# Nanobody substitutions against a mycobacterial pyridoxamine 5'-phosphate oxidase family protein

The target was a pyridoxamine 5'-phosphate oxidase family protein from Mycobacterium ostraviense, possibly just one domain of it. The site combined a largely helical surface with neighbouring strands and loops.

Target sequence: MLSGSTALLAYNGHDGLPRVVPVGFYWTGDRIVVSTAPTSPKAHALSRRPQVALTIDTGSAPEEAKALLVRGLATLQTVDGVTDEYLAAARRSMDEPQLAEFEHNVRSTYKQMVRISIEPGAGRGFMTLAPAGYRCSSRT

Starting nanobody: QVQLVESGGGLVRTGGSLRLSCAASGSIISSNPVKWYRQAPGLQREWIATIPRFMMTVYASSVEGRFTGSRENEETVYLYLNNLEPEDTAVYYCEVRDRKTKTRYWGQGTQVTVSS

Predicted structure:
Amino acid sequence: MLSGSTALLAYNGHDGLPRVVPVGFYWTGDRIVVSTAPTSPKAHALSRRPQVALTIDTGSAPEEAKALLVRGLATLQTVDGVTDEYLAAARRSMDEPQLAEFEHNVRSTYKQMVRISIEPGAGRGFMTLAPAGYRCSSRT
Amino acid sequence: QVQLVESGGGLVRTGGSLRLSCAASGSIISSNPVKWYRQAPGLQREWIATIPRFMMTVYASSVEGRFTGSRENEETVYLYLNNLEPEDTAVYYCEVRDRKTKTRYWGQGTQVTVSS
């Protein structure tokens, strides 16, 4: 689950309304890191409204699907250059020497990044596996 | 067999815009980074962008600020070419390396021609 590289991130937009976007991430062992551009709308919104939820999907068929559910608070840090977590996430999708070329090029493209750190359990947060019990029906 | 298909090339005037696409059925595009290259006549193929899965797109300095990569669905990535210059005239290719099998796939290319 946490060795995966993509999640659905839910957050409150600048207008206070909900947003859900797919994001790349890296698990550090104790927090989830999302790296983004300084001009990203999610970085602006989270600086004001840091409450987040994430799902990290198993990628299985719907009947077998499990999701890691995470709630927490986002902490933002502007980083000069490229975050280590961005490169670590890239390593899971690229082989050498693709990765070496990519690292060179991303450092040329981005002079700053915003590190969005999410500690599961911060505030009233948690991290748990959702059972394979969700349905496509409207019976509630 | 995986087959990548580029489309969206054409003839435009300087300052014009095009949208290129790279498509394949199955999971090859949704599961891997997609790279864009271009090759002008008589020149070597030049890397111009890498579109990772749900991470920021990375660009060559020659196109940064003018080209934008995006993933808009599971089977297709796009490269938006803006403020085109005659020097952007080339055949544009997408490439995917399947990280599981280590097989490299290329498309057939799509021609972009920018007139003065």
């Amino acid at each position: 689950m946490l060795s995966g590289s993509t999640a659905l991130l839910a957050y409150n937009g600048h207008d206070g309304l909900p947003r859900v976007v797919p994001v790349g991430f890296y698990w550090t062992g104790d927090r989830i890191v999302v790296s983004t551009a300084p001009t990203s709308p999610k970085a602006h919104a989270l600086s004001r409204r840091p409450q987040v939820a994430l799902t990290i999907d198993t990628g299985s068929a719907p009947e077998e699907a499990k999701a890691l559910l995470v709630r927490g608070l986002a902490t933002l840090q502007t980083v000069d250059g490229v975050t280590d977590e961005y490169l670590a996430a890239a390593r899971r999708s690229m082989d050498e020497p693709q990765l070496a070329e990519f690292e060179h090029n991303v450092r040329s493209t981005y002079k700053q990044m915003v590190r969005i750190s999410i500690e599961p359990g911060a505030g009233r947060g948690f991290m748990t596996l959702a059972p394979a019990g969700y349905r496509c029906s409207s019976r509630t | 067999q995986v087959q990548l298909v580029e489309s969206g090339g054409g003839l435009v005037r300087t300052g014009g815009s095009l949208r290129l696409s790279c498509a394949a059925s199955g999971s090859i595009i949704s599961s891997n980074p997609v790279k864009w290259y271009r090759q002008a006549p008589g020149l070597q193929r030049e890397w111009i962008a890498t579109i990772p899965r749900f991470m920021m797109t990375v660009y060559a300095s020659s196109v940064e600020g003018r080209f934008t990569g995006s993933r808009e669905n599971e089977e297709t990535v796009y490269l938006y070419l803006n403020n085109l210059e005659p020097e952007d005239t080339a055949v544009y290719y997408c490439e995917v390396r399947d990280r599981k099998t280590k097989t490299r796939y290329w498309g057939q290319g799509t021609q972009v021609t920018v007139s003065s």

All structures and binding effects here were computed, and none was measured. Numbering runs sequentially along each chain, without an antibody scheme. Substitutions were made in the nanobody, and each design was compared with the working design, the best one up to that point.

## Design 1: p.Val58Ile

Val58 in CDR2 rested against target Phe102, Asn105 and Val106. Predicted affinity decreased sharply with isoleucine. No reliable binding pose emerged, suggesting that this helical patch had little room for even one extra carbon.

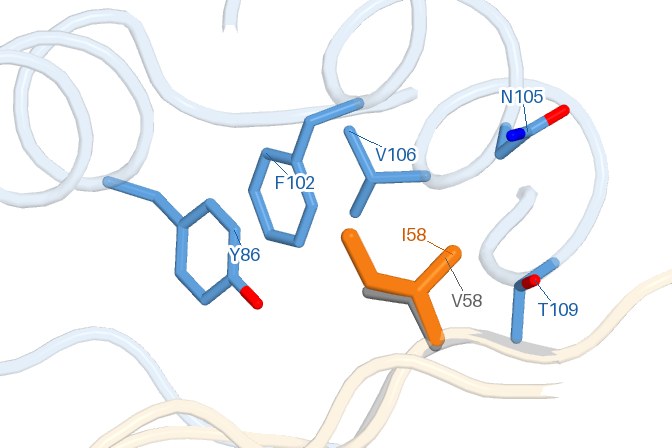
p.Val58Ile overlaid on the earlier pose near target Phe102, Asn105 and Val106, with the old side chain gray, the new one orange and target residues blue. Each close-up shows one of several predicted models, with close polar atoms joined by dashes; the text counts only contacts that most of the models share.

## Design 2: p.Arg99Gln

Arg99 in CDR3 hydrogen-bonded to the backbone of target Arg92 and lay against Ser93. The substitution was predicted to be neutral. Glutamine bonded to the target's Ser93 backbone instead, so a positive charge seemed unnecessary here.

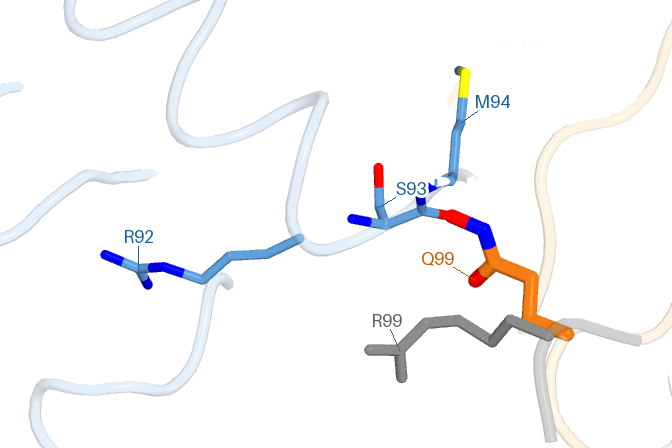
p.Arg99Gln beside target Arg92, Ser93 and Met94.

## Design 3: p.Phe54Gly + p.Met56Leu

In CDR2, Phe54 contacted target Thr6, Pro22 and Val23 and made a backbone-to-backbone hydrogen bond with Gly24. Met56 touched target Thr36, Ala37, Tyr86, Tyr110 and Met113, with its backbone bonded to Tyr86.

Predicted affinity hardly moved. Leucine reproduced methionine's contacts and glycine kept only the backbone bond, while nanobody Arg99 lost its contacts. The ring at 54 looked dispensable in this setting, although the two effects could have offset each other.

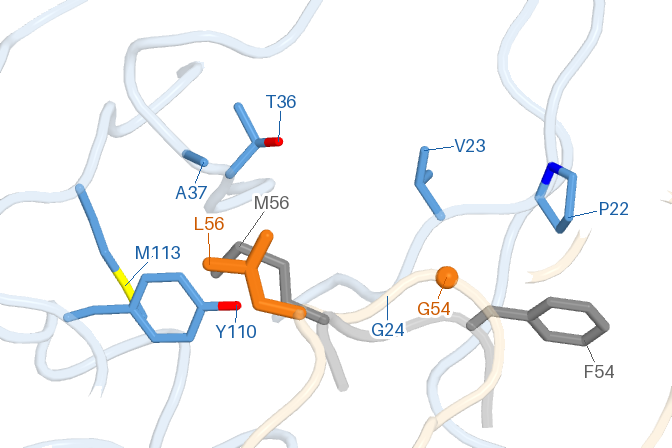
p.Phe54Gly + p.Met56Leu with target Pro22, Val23, Gly24, Thr36, Tyr110 and Met113.

## Design 4: p.Arg53Lys + p.Val58Phe

Arg53 in CDR2 only grazed target Ser5 and Thr6, whereas Val58 sat on the patch around target Phe102. The predicted effect was strongly negative, and the complex could not be modelled with confidence. Crowding at 58 would agree with the isoleucine result, but a contribution from lysine could not be excluded.

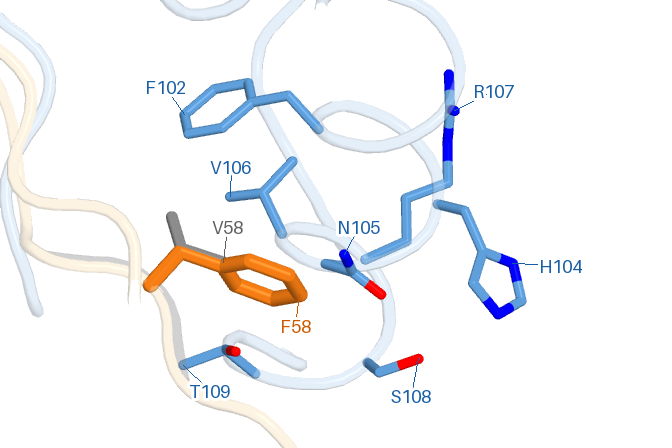
p.Val58Phe overlaid on the earlier pose near target Phe102, Asn105, Val106 and Thr109.

## Design 5: p.Tyr59Leu + p.Lys102Val

Tyr59 in CDR2 bonded through its backbone to target Thr109, and the nanobody's Lys102 in CDR3 brushed target Asp95. The modelled interaction got weaker, with no dependable pose. Losing an aromatic ring or a charge near the aspartate might have mattered, but the two could not be separated.

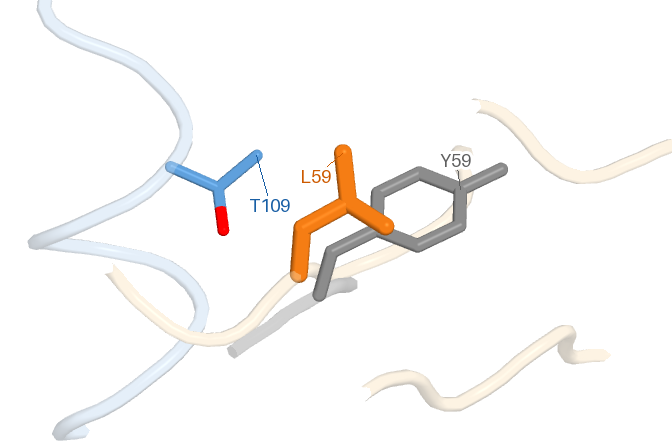
p.Tyr59Leu next to target Thr109.

## Design 6: p.Tyr59Phe

This removed only the hydroxyl from Tyr59, whose backbone bonded to target Thr109. Predicted affinity stayed about the same. Phe59 made just glancing contact with target Asn105 and Thr109, and nanobody Arg99 gained a bond to the target's Ser93 backbone. The hydroxyl apparently contributed little.

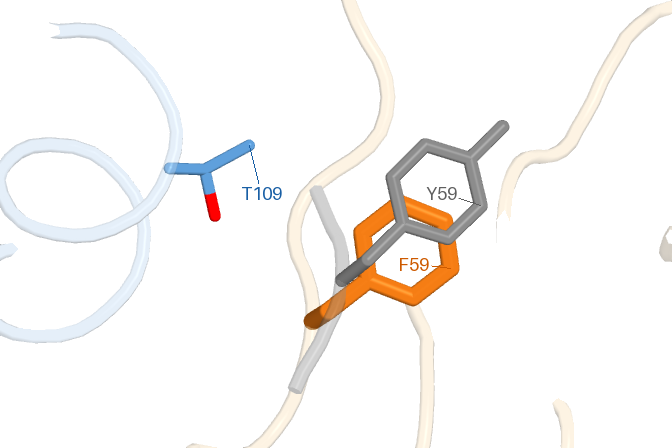
p.Tyr59Phe next to target Thr109.

## Design 7: p.Pro33Leu + p.Phe54Thr

Pro33 in CDR1 lay against target Ser93 and Met94, and Phe54 covered target Thr6, Pro22 and Val23. The pair was predicted to be neutral. Leucine retained only the Met94 contact, while threonine reached all three of phenylalanine's packing partners and bonded to the target's Gly24 backbone. Both positions seemed to allow some variety.

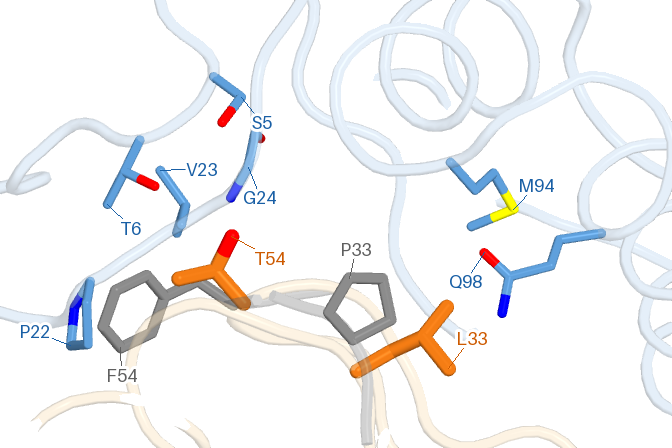
p.Pro33Leu + p.Phe54Thr with target Thr6, Pro22, Val23, Gly24 and Met94.

## Design 8: p.Pro33Arg + p.Arg97Thr

Pro33 touched target Ser93 and Met94, and Arg97 in CDR3 formed a salt bridge with target Asp95. Predicted affinity was lower, and the pose became uncertain. Threonine could not supply that salt bridge, and arginine may have been awkward beside the target methionine. Either could have caused the decline.

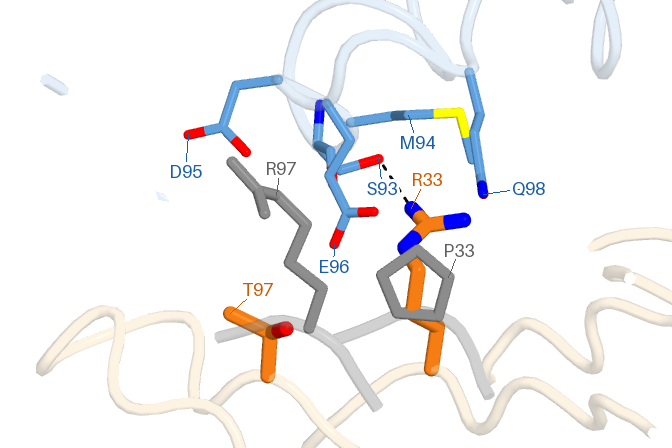
p.Pro33Arg + p.Arg97Thr near target Ser93, Met94 and Asp95.

## Design 9: p.Arg53Leu + p.Thr57Asn

Arg53 skimmed target Ser5 and Thr6, while the backbone of Thr57 in CDR2 bonded to target Tyr110. The modelled interaction was essentially unchanged. Leucine still grazed Thr6 and asparagine kept the bond, as might be expected for a main-chain contact. The salt bridge from nanobody Lys35 to target Glu101 disappeared without an evident net cost. The starting sequence remained the working design.

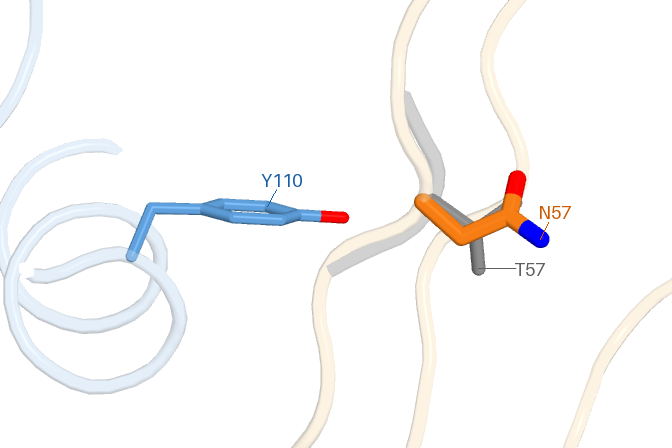
p.Thr57Asn beside target Tyr110.

## Design 10: p.Phe54Asn

Phe54 lay over target Thr6, Pro22 and Val23, with its backbone paired to Gly24. With asparagine, predicted affinity increased greatly, and this became the working design.

Asn54 packed only against target Ser5, but its neighbours rearranged. Nanobody Val58 gained target Tyr86 and Tyr110 and lost Asn105. Met56 left Tyr110, and the backbone bond to that tyrosine passed from nanobody Thr57 to Tyr59. The gain may have come from CDR2 settling differently, since asparagine's own contacts did not explain it.

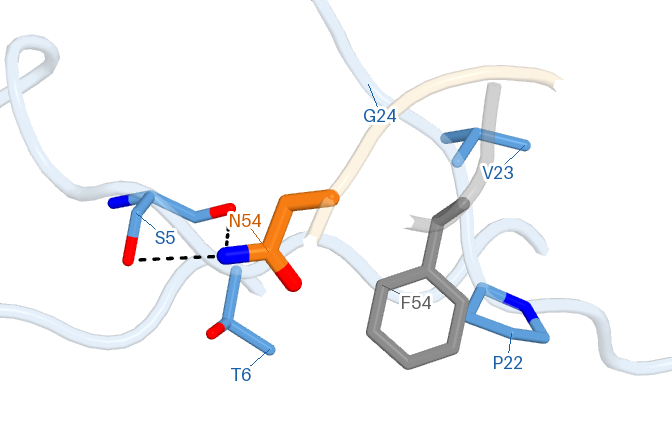
p.Phe54Asn with target Ser5, Thr6, Pro22, Val23 and Gly24.

## Design 11: p.Met56Pro

Met56 now contacted target Thr36, Tyr86 and Met113, with its backbone bonded to Tyr86. Proline was predicted to be highly deleterious and gave no trustworthy pose. Its ring restricts the backbone and removes the amide hydrogen, which may have conflicted with the loop's shape while valine occupied 58.

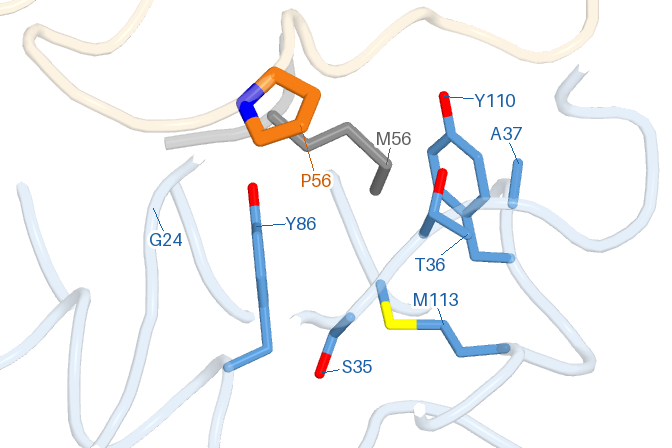
p.Met56Pro overlaid on the earlier pose near target Thr36, Tyr86, Tyr110 and Met113.

## Design 12: p.Met56Pro + p.Val58Pro

The same substitution at Met56 was paired with one at Val58, which then touched target Tyr86, Phe102, Val106 and Tyr110. The modelled interaction got stronger, and both prolines joined Asn54 in the working design.

Pro56 nestled against target Ser35, Thr36, Tyr86, Tyr110 and Met113, keeping the backbone bond to Tyr86. Pro58 sat on target Phe102, Asn105 and Val106. Nanobody Asn54 moved from target Ser5 to Pro22 and Val23, and Arg53 bonded to target Thr6. Meanwhile, nanobody Met55 lost contact with target Phe102, and Tyr59 lost its bond to Tyr110.

Adding Pro58 thus reversed the penalty of Pro56, perhaps because together they held CDR2 in a shape that fitted. Pro58 was never tried alone.

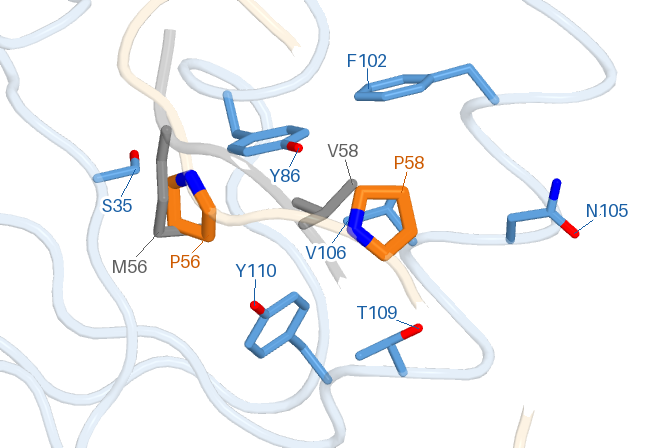
p.Met56Pro + p.Val58Pro with target Ser35, Tyr86, Phe102, Asn105, Val106 and Tyr110.

## Design 13: p.Asn54Phe

In the two-proline loop, Asn54 hydrogen-bonded to target Thr6, touched Pro22 and Val23, and paired with the Gly24 backbone. Restoring phenylalanine had a positive predicted effect, and it was carried forward.

The ring packed against all three of Thr6, Pro22 and Val23, and the backbone bond persisted. With the loop apparently holding 54 over this mostly nonpolar patch, a broad hydrophobic face probably suited it better than an amide. The preference seen in design 10 had reversed with the surrounding sequence.

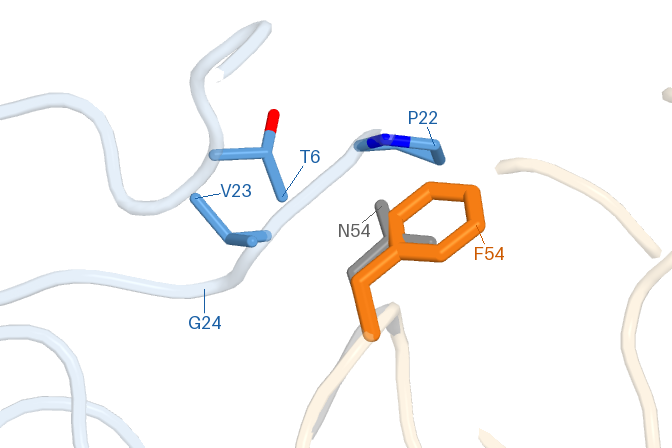
p.Asn54Phe against target Thr6, Pro22, Val23 and Gly24.

## Design 14: p.Phe54Ile

Phe54 again covered target Thr6, Pro22 and Val23 and bonded to Gly24. Predicted affinity was much lower with isoleucine. All those contacts survived, and packing against Gly24 was added, so the contacts did not account for the loss. The stiffer loop may have tolerated branching near the backbone poorly, although similarly branched threonine had been accepted in the original loop alongside p.Pro33Leu.

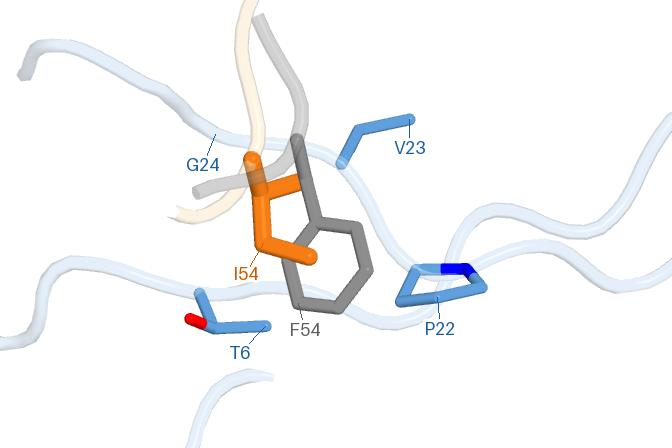
p.Phe54Ile against target Thr6, Pro22, Val23 and Gly24.

## Design 15: p.Ser31Leu

Ser31 in CDR1 had no consistent contact with the target. The predicted effect was negligible. Leucine made no lasting contact either, presumably leaving its extra hydrophobic surface unused.

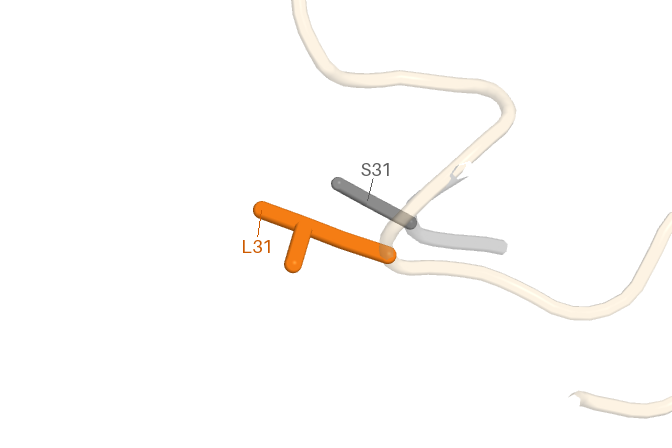
p.Ser31Leu, with no target residue close enough to be drawn.

## Design 16: p.Met55Leu

Met55 in CDR2 packed against target Gly24, Tyr86, Ala89 and Ala90. Leucine left predicted affinity about where it was. It touched the same residues, suggesting that either medium-sized hydrophobic side chain could fill this spot. Methionine was retained.

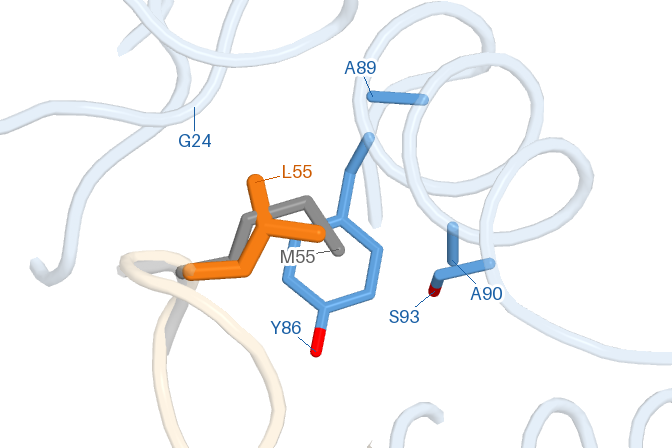
p.Met55Leu with target Gly24, Tyr86, Ala89 and Ala90.

## The resulting nanobody

Design 13 was the best overall, with a confidently modelled interface and much higher predicted affinity than the start. Because position 54 had returned to phenylalanine, the net change was only p.Met56Pro + p.Val58Pro.

Final sequence: QVQLVESGGGLVRTGGSLRLSCAASGSIISSNPVKWYRQAPGLQREWIATIPRFMPTPYASSVEGRFTGSRENEETVYLYLNNLEPEDTAVYYCEVRDRKTKTRYWGQGTQVTVSS

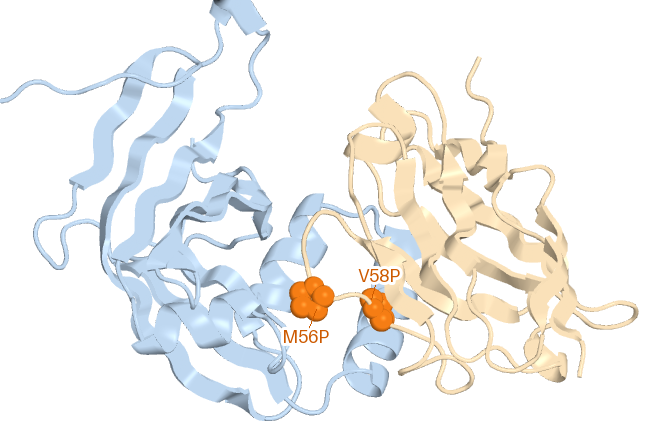
The whole final complex, with the target pale blue, the nanobody pale orange and side chains that differ from the start as orange spheres.

## What the predictions favored for this target

CDR2 carried most of the interface. The predictions favored prolines at 56 and 58 together, the first beside target Tyr86 and Tyr110 and the second on target Phe102, Asn105 and Val106. In that loop they preferred phenylalanine at 54, over target Pro22 and Val23, and accepted methionine or leucine at 55. The backbones of nanobody residues 54, 56, 57 and 59 bonded to target Gly24, Tyr86, Tyr110 and Thr109, respectively, so loop shape probably mattered alongside side-chain chemistry.

Around this core, nanobody Trp47 touched target Asn105, Thr50 and Pro52 met target Phe102, and Pro33 met target Met94. Lys35 and Arg97 paired with target Glu101 and Asp95, though neither was tested alone. Nanobody positions 31, 53, 57 and 99 tolerated some change, and 59 accepted either tyrosine or phenylalanine.

The predictions argued against side chains larger than valine at 58, Pro56 without Pro58, and isoleucine at 54 in the two-proline loop. They also disfavored p.Tyr59Leu + p.Lys102Val and p.Pro33Arg + p.Arg97Thr as pairs. Above all, they favored choosing positions 54, 56 and 58 as a set, because the preferred residue at one could depend on the others.